# Designing an antibody Fv against a BlaI/MecI/CopY family regulator

The target is a BlaI/MecI/CopY family transcriptional regulator from Peptostreptococcaceae.

Target sequence: MNFNIKRLPDGEFSIMKIIWGLNPPITTHDISQSSNFDVNLKPQTVLTILARLTEKGFLTSERKGKERLYTPIISEKEYLDIETGDFLHRYSGNSMGSLIKTLCNESKLTKQDLDDLKIWFSKKE

Starting Fv, with each chain numbered sequentially: VH: QVQLVESGGGLVKPGGSLRLSCAASGFTFSSHVMNWVRQAPGKGLEWVGRIVKKPNRVTTDHAAPVKGRFAISRDDSENTLYLQMNSLKTEDTAVYYCTTTEIDDDDLATIYFGVWGQGTMVTVSS VL: DIQMTQSPSSLSASVGDRVTITCRAGQSVEKLLNWYQQKPGKAPKLLIYAASSLQSGVPSRFSGSGSGTDFTLTISSLQREDFATYYCQQALVLHSFGGGTKVEIK

Predicted complex (target, then binder):
């Protein structure tokens, strides 16, 4: 199928999640200061992940003095739309109602999520 | 099979311009990051730059010696990579290779140049 | 841009010799270090990726080791077809190559 919709490994996704919550341009220091940063990650591992994300076309970088500045190319919405679509394609053949029921039963949907879904469904009419 | 073929090399005077082409076949060109690497006669390999294309975006990176003088572009409908070289210097004399970046999610350290063309010679001389 | 220093720049060896080539990065590149072989008039060919992983089709006499700043390519028993120039390459901050090591017949 299309390589451009390939799911990111968890480590790369977690760094992108932090980056999407920051104002570009972004340094490795900015990433390490995020409340969502895994303090057990070594600085060189973060650099390796950034190198991979840049090669995969998720980031651009430019040098400014001693540091490298990163800017996301793909938005969080763009990525999640692709990943959700890919998941639903692989899930084909199963009831979407079953998926929703599973999420509710596993306490994966908050009250706010349910309220949002109710509003969304009412607009479909 | 998988193949890259460079063309467009030749003799050019300092200050001149030249455009190289790299024709790709046997793989999905549009899904690959592409690079230019050069090698001056009797010297080592030097990375020149790369191009990353997403559906609505194109980004490039260049090595410092060529930044602002060289421009990388691609035409995915023709499976072709380009290198536009302007303000050429005698130091730009080299064989120019195109190559693909290969990356593997099973190992964070797996980033290398996998497919190489045979190169095209550019000579910058008065 | 990460400076890559390769040593020696050339060496002479006989068939059957153990050959060791070193590469030093100006800053840590972790394991994002590759080795290429180039024969005269030919494009480079990948031998080793991720510092120590052998590319498919490459003879087992080739091995790589190291991480961080210091890396080694070893040919355990040099063969006639191994006379070539060898390059290291870092892939952590864009890309850069070492200066090369030419392995010549003694």
């Amino acid at each position: 199928m299309n390589f451009n919709i390939k799911r990111l490994p968890d480590g790369e996704f977690s760094i992108m999640k932090i980056i999407w919550g920051l104002n570009p341009p972004i340094t490795t220091h900015d990433i390490s200061q995020s409340s969502n940063f895994d303090v057990n990650l070594k600085p060189q591992t973060v650099l390796t992940i950034l190198a991979r994300l840049t090669e995969k076309g998720f980031l651009t970088s430019e040098r400014k003095g001693k540091e490298r500045l990163y800017t996301p190319i793909i938005s969080e919405k763009e990525y999640l739309d692709i990943e959700t679509g890919d998941f639903l394609h692989r899930y084909s053949g199963n009831s979407m109602g079953s998926l929703i029921k599973t999420l509710c039963n596993e306490s994966k949907l908050t009250k706010q999520d349910l309220d949002d879904l109710k509003i969304w469904f009412s607009k479909k009419e | 099979q998988v193949q890259l073929v460079e063309s467009g090399g030749g003799l050019v005077k300092p200050g001149g311009s030249l455009r190289l082409s790299c024709a790709a076949s046997g793989f999905t060109f549009s899904s690959h990051v592409m690079n230019w690497v050069r090698q001056a006669p009797g010297k080592g390999l030097e990375w020149v730059g790369r191009i990353v294309k997403k559906p609505n975006r194109v980004t490039t990176d260049h090595a410092a010696p060529v930044k602002g003088r060289f421009a990388i572009s691609r035409d995915d409908s023709e499976n072709t990579l380009y290198l536009q070289m302007n303000s050429l210097k005698t130091e730009d004399t080299a064989v120019y290779y195109c190559t693909t970046t290969e990356i593997d999610d099973d190992d964070l350290a797996t980033i290398y140049f996998g497919v190489w063309g045979q190169g095209t010679m550019v000579t910058v001389s008065s | 841009d990460i400076q890559m220093t390769q040593s020696p720049s050339s060496l002479s060896a006989s068939v059957g010799d153990r050959v060791t080539i070193t590469c030093r990065a100006g800053q840590s590149v972790e394991k994002l270090l590759n080795w290429y072989q180039q024969k005269p008039g030919k494009a480079p060919k990948l031998l080793i990726y991720a510092a120590s992983s052998l590319q498919s089709g490459v003879p087992s006499r080739f091995s790589g080791s190291g991480s961080g700043t210091d890396f080694t390519l070893t040919i355990s028993s040099l063969q006639r077809e191994d006379f070539a120039t060898y390059y290291c390459q870092q892939a952590l901050v864009l890309h850069s190559f070492g200066g090369g090591t030419k392995v010549e017949i003694k």

All structures and binding effects here are computed estimates that experiments would have to confirm.

## Heavy A109Y and light E30D

The model says heavy A109Y with light E30D strengthens the interface. In CDR-H3, alanine only grazes target R52, whereas tyrosine packs against target T48. In CDR-L1, the shorter aspartate keeps the contact with target Q44 and adds a hydrogen bond to T48. Both changes engage the same helical residue, so either could be responsible. Both carry forward.

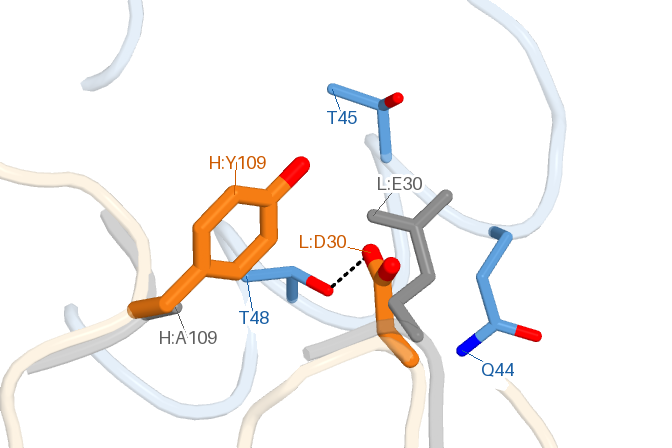
Light E30D and heavy A109Y near target Q44, T45 and T48, with old side chains gray, new ones orange and target residues blue. In every panel, a dashed line is a polar contact in that particular model; the discussion ignores those that don't recur across predictions.

## Heavy S30L, heavy P55L and light V93E

With heavy S30L, heavy P55L and light V93E, predicted binding goes up. Leucine at heavy 55, in CDR-H2, extends proline's contact with target I5 to I74, a natural hydrophobic match. Glutamate at light 93, in CDR-L3, still lies against target R68 and now forms salt bridges with it and R63, although light D1 loses its own bridge to R68. Heavy 30 only brushes target N4 either way. All three changes are kept.

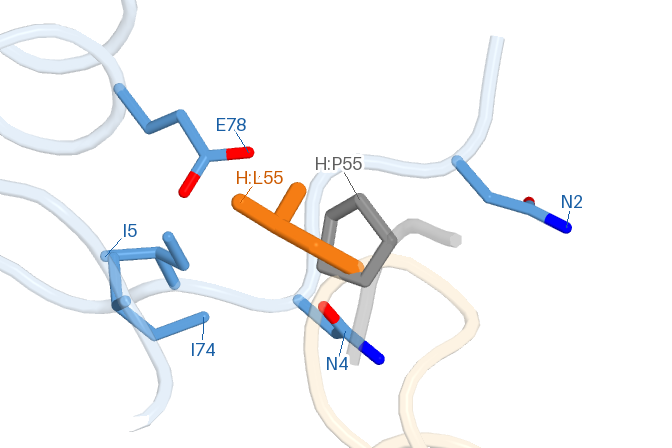
Heavy P55L beside target I5, I74 and E78.

## Heavy K54Q, heavy Y109F and light L92I

Compared with the best design so far, heavy K54Q, heavy Y109F and light L92I leave predicted affinity about the same. Glutamine keeps lysine's contacts with target G57 and I74, adding I5 and a hydrogen bond to the K56 backbone. Phenylalanine still rests on target T48, suggesting that the tyrosine hydroxyl is dispensable. Isoleucine retains target L47 and also reaches T48. None is kept.

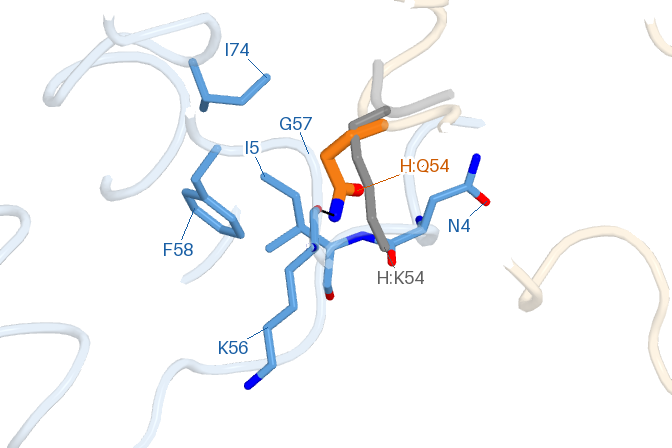
Heavy K54Q among target I5, K56, G57 and I74.

## Heavy T59S and light L92F

After heavy T59S and light L92F, the binder is expected to stay level with the best design so far. Serine, like threonine, hardly reaches target T60 and I73. Phenylalanine covers target L47 as leucine does, so this spot seems to accept several hydrophobic shapes. Neither change is adopted.

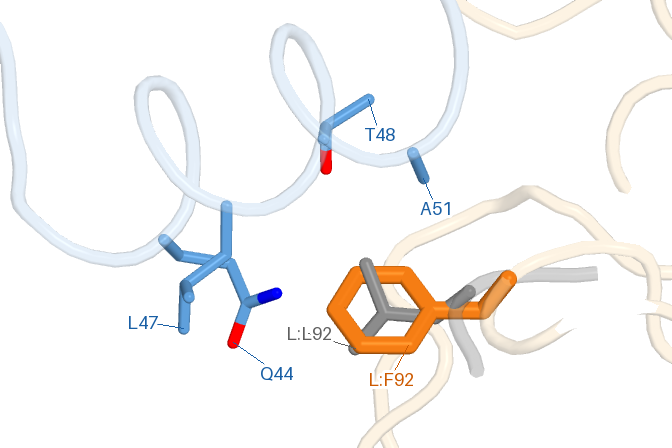
Light L92F near target L47 and T48.

## Heavy T101A and light E93G

With heavy T101A and light E93G in place, the modelled binder falls far behind the best design so far. Alanine cannot make threonine's hydrogen bond from CDR-H3 to target E55. Glycine gives up the side chain that pairs with target R63 and R68, and may loosen CDR-L3. No reliable pose emerges, so there are no new contacts to show which change matters. Both are dropped.

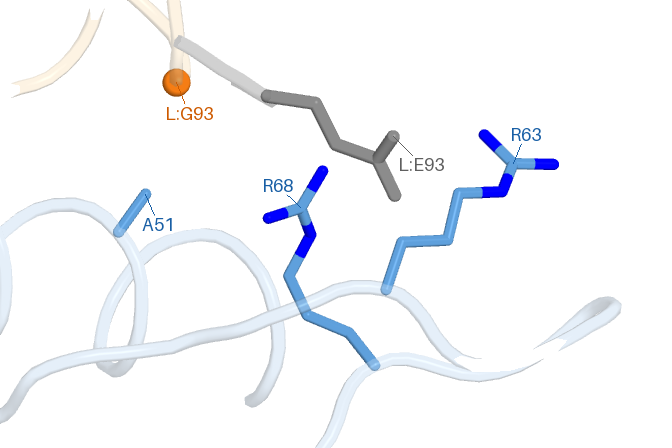
Light E93G with target R63 and R68.

## Heavy V33T, light D30E and light S53K

With heavy V33T, light D30E and light S53K, the predicted hold is neither firmer nor looser. Valine is barely in reach of target E55, while threonine hydrogen-bonds to its backbone. Glutamate at light 30 matches aspartate's contacts with target Q44 and T48, so either acid appears to serve. Light 53 makes no lasting contact before or after. The best design so far stands.

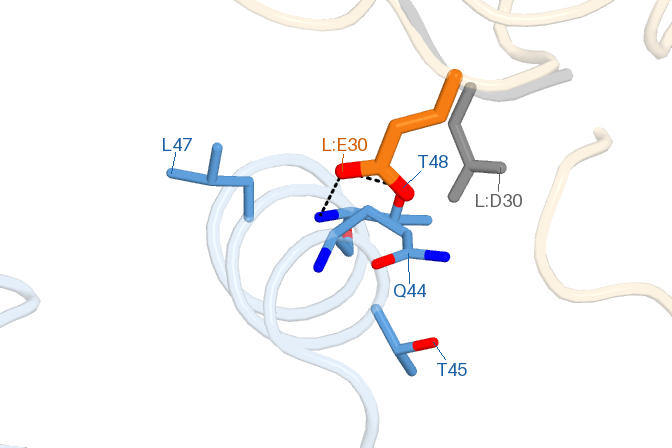
Light D30E near target Q44 and T48.

## Heavy R57E and heavy Y109V

The model says heavy R57E with heavy Y109V greatly weakens the interface. Heavy 57, in CDR-H2, still touches target I73, but its salt bridge to target E78 becomes an encounter between two negative charges. Valine at heavy 109 only skims target T48 and R52, where tyrosine sits firmly on T48. Repulsion and lost packing could both contribute, and neither change is kept.

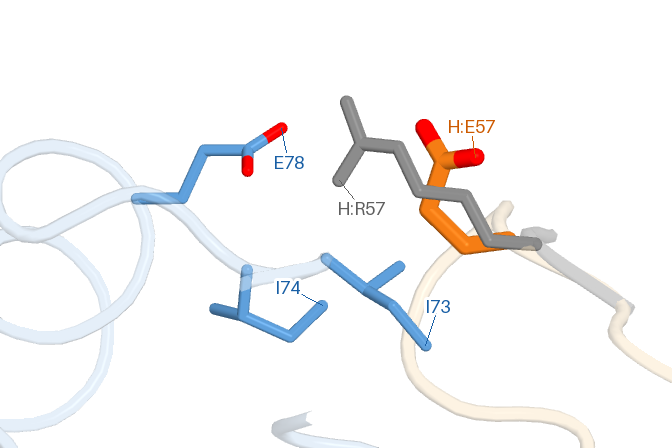
Heavy R57E beside target I73, I74 and E78.

## Heavy K54T and heavy D107E

For heavy K54T with heavy D107E, predicted binding moves neither up nor down. Threonine behaves like the earlier glutamine, adding target I5 and a hydrogen bond to the K56 backbone. Heavy 107, in CDR-H3, bonds to target R52 through its own backbone, which probably explains why a longer side chain matters little. Neither carries forward.

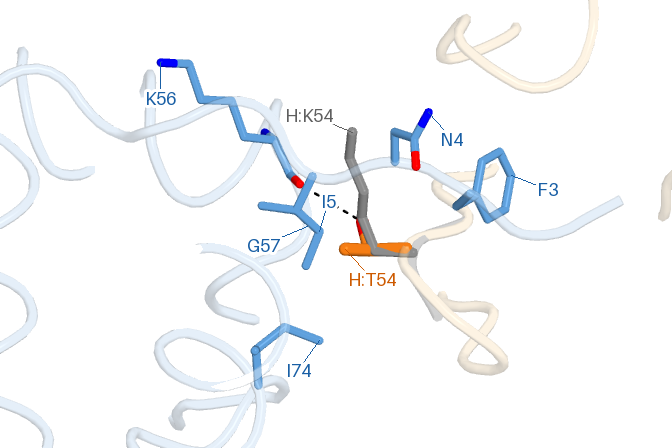
Heavy K54T among target I5, K56, G57 and I74.

## Heavy R57H and light E93Q

The binder carrying heavy R57H and light E93Q shows essentially unchanged predicted affinity. Histidine replaces the salt bridge to target E78 with a hydrogen bond and packs against target I73, I74 and E78. Glutamine loses both arginine salt bridges but stays against target R68. Neutral polar residues therefore seem workable at both sites, unless a gain at one hides a loss at the other. Neither is adopted.

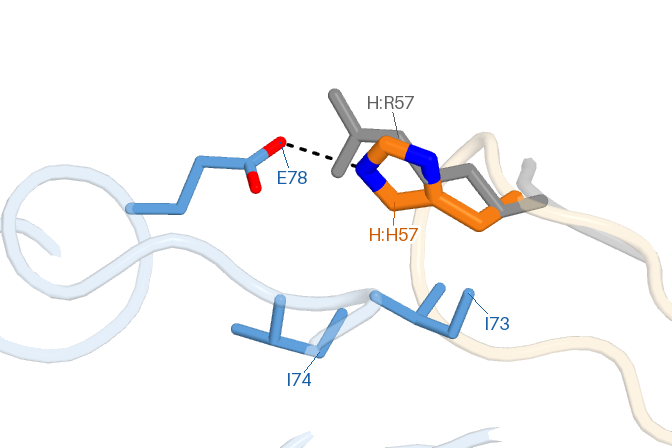
Heavy R57H beside target I73, I74 and E78.

## Heavy K54L and heavy T59I

After heavy K54L and heavy T59I, the binder is expected to gain affinity over the best design so far. Leucine keeps target G57 and I74 and adds I5 and F58. Isoleucine packs against target G57 and I73, where threonine scarcely reaches T60 and I73. Nearby, heavy R50 swaps its salt bridge to target E55 for hydrogen bonds to the T54 and E55 backbone. Fuller coverage of a hydrophobic patch is the likely explanation, though the two changes cannot be separated. Both carry forward.

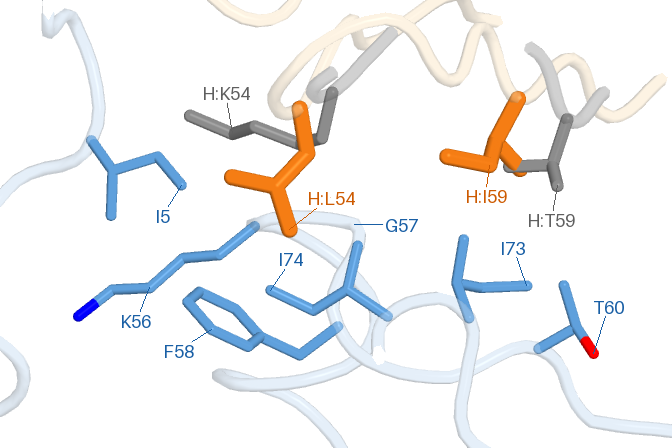
Heavy K54L and T59I near target I5, G57, F58, I73 and I74.

## Heavy L55I, light D30M and light L32Q

With heavy L55I, light D30M and light L32Q in place, the binder is predicted to underperform the best design so far by a wide margin. Isoleucine keeps target E78 and I82 but loses I5 and I74. Methionine touches target Q44 and L47 but gives up the hydrogen bond to T48, and glutamine at light 32 largely loses leucine's packing on that same threonine. Thinning two parts of the interface at once may explain the size of the drop. All three are discarded.

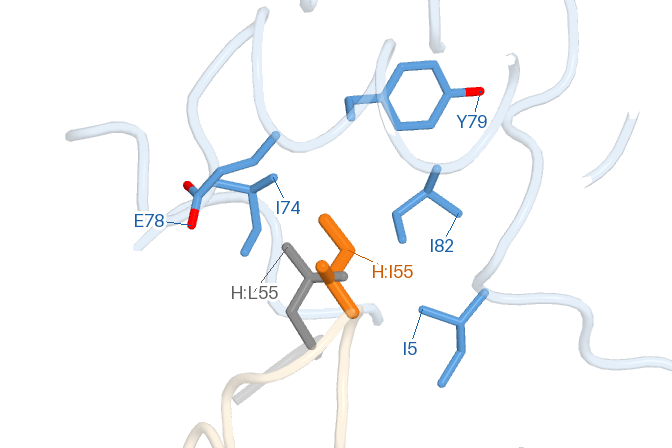
Heavy L55I near target I5, I74, E78 and I82.

## Heavy L30V, heavy L54F and light L92D

Judged against the best design so far, heavy L30V, heavy L54F and light L92D give a looser predicted hold. Valine makes closer contact with target N4. Phenylalanine trades target G57 for I82 while keeping I5, F58 and I74. Aspartate leaves target L47 for a salt bridge with R68, which may be poor compensation for the hydrophobic contact. None is kept.

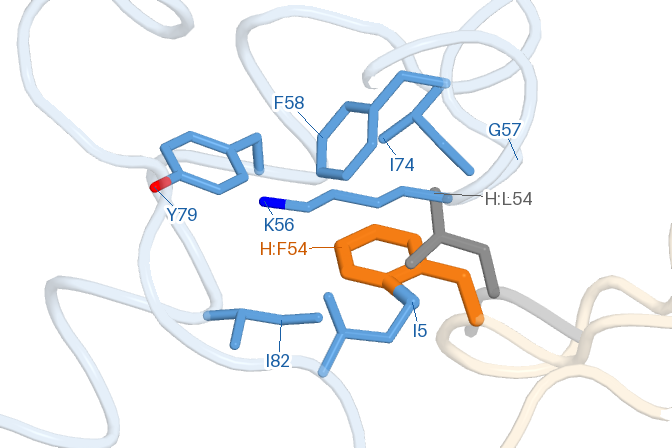
Heavy L54F among target I5, G57, F58, I74 and I82.

## Heavy T101V and light E93Y

The model says heavy T101V with light E93Y leaves the interface about as strong. By now heavy T101 only grazes target E55, and valine does likewise. Tyrosine lies against target R68 without the salt bridges, again suggesting that light 93 need not be charged. The best design so far is unchanged.

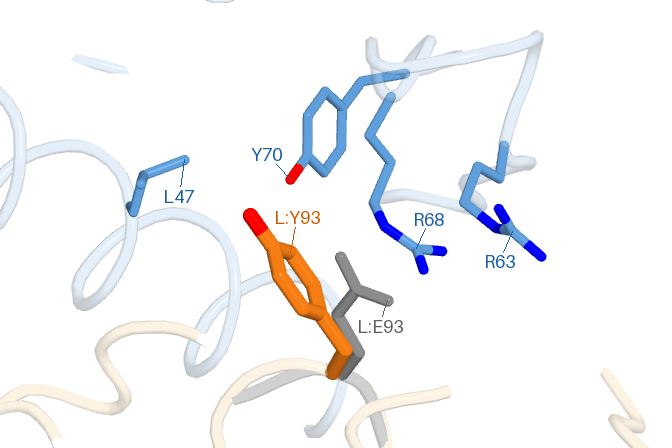
Light E93Y near target R63 and R68.

## Heavy L54Y, heavy L55P and light E93A

With heavy L54Y, heavy L55P and light E93A, predicted binding stays level, although the pose shifts. Tyrosine loses target I5 and G57, keeps F58 and I74, and gains I82 and a hydrogen bond to the K56 backbone. Proline retains only target I82. Alanine gives up the salt bridges and just brushes target S61 and R68. These contacts do not explain the tie, though the new pose may compensate. None is adopted.

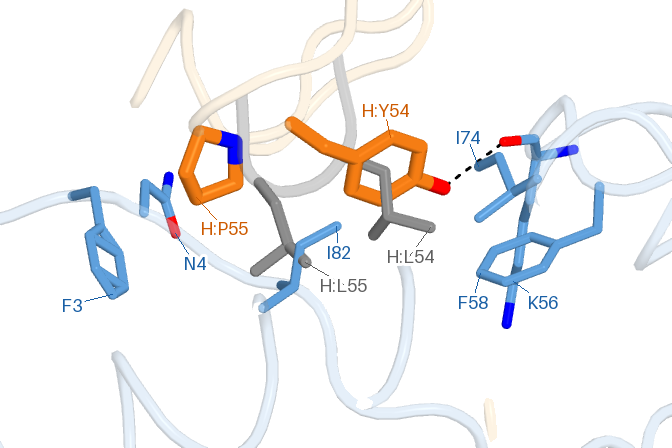
Heavy L54Y and L55P near target K56, F58, I74 and I82, with the old binder laid onto the new pose.

## Heavy L54F and heavy L108D

Compared with the best design so far, heavy L54F with heavy L108D loses predicted affinity. Of leucine's partners at heavy 54, phenylalanine keeps only target I74. Aspartate at heavy 108, in CDR-H3, preserves the backbone hydrogen bond to target R52 but loses the packing on T48 and R52, and forms no salt bridge. Both designs with heavy F54 do worse, but each also swaps a leucine for aspartate, so the cause remains open. Both changes are dropped.

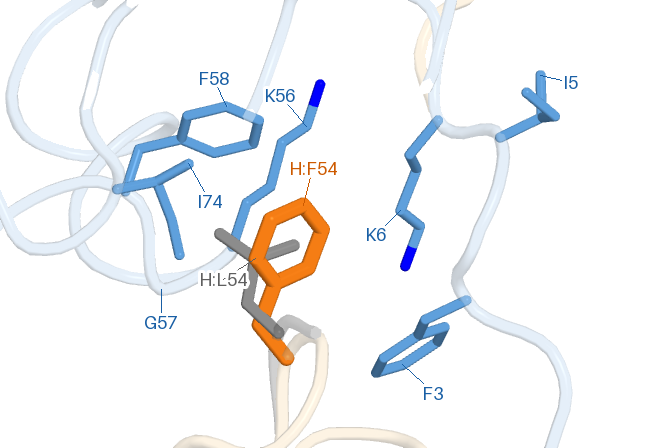
Heavy L54F near target I5, G57, F58 and I74.

## The best design and what the target wants

The best design overall carries heavy S30L, K54L, P55L, T59I and A109Y, with light E30D and V93E. It is predicted to bind far better than the starting Fv, with a confidently modelled interface.

Final sequences: VH: QVQLVESGGGLVKPGGSLRLSCAASGFTFLSHVMNWVRQAPGKGLEWVGRIVKLLNRVITDHAAPVKGRFAISRDDSENTLYLQMNSLKTEDTAVYYCTTTEIDDDDLYTIYFGVWGQGTMVTVSS VL: DIQMTQSPSSLSASVGDRVTITCRAGQSVDKLLNWYQQKPGKAPKLLIYAASSLQSGVPSRFSGSGSGTDFTLTISSLQREDFATYYCQQALELHSFGGGTKVEIK

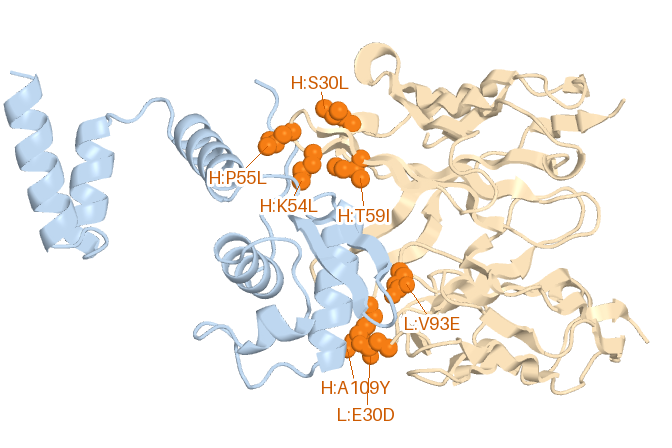
The final complex, with the target pale blue, the binder pale orange and side chains that differ from the start as orange spheres.

The predictions favor aliphatic side chains in CDR-H2: leucine at heavy 54 and 55 and isoleucine at heavy 59, covering target I5, G57, F58, I73, I74 and I82. Heavy 57 suits arginine or histidine as a partner for target E78.

Along the target helix, they favor surrounding T48 with an aromatic at heavy 109, leucines at heavy 108 and light 32, and an acid at light 30. A hydrophobic residue at light 92 covers target L47. Light E93 pairs with target R63 and R68, though its charge appears optional.

Several unchanged residues also carry the modelled interface. The backbones of heavy D104, D107 and L108 bond to target R52, and heavy D105 pairs with target K6, R52 and K56. Heavy R50, I103 and I111 and light H95 gather around target E55.

Since every loss involves several changes, the cautions are tentative. The predictions argue against an acid facing target E78, aspartate at light 92 or heavy 108, phenylalanine at heavy 54, isoleucine at heavy 55, stripping contacts from target T48, and combining heavy A101 with light G93.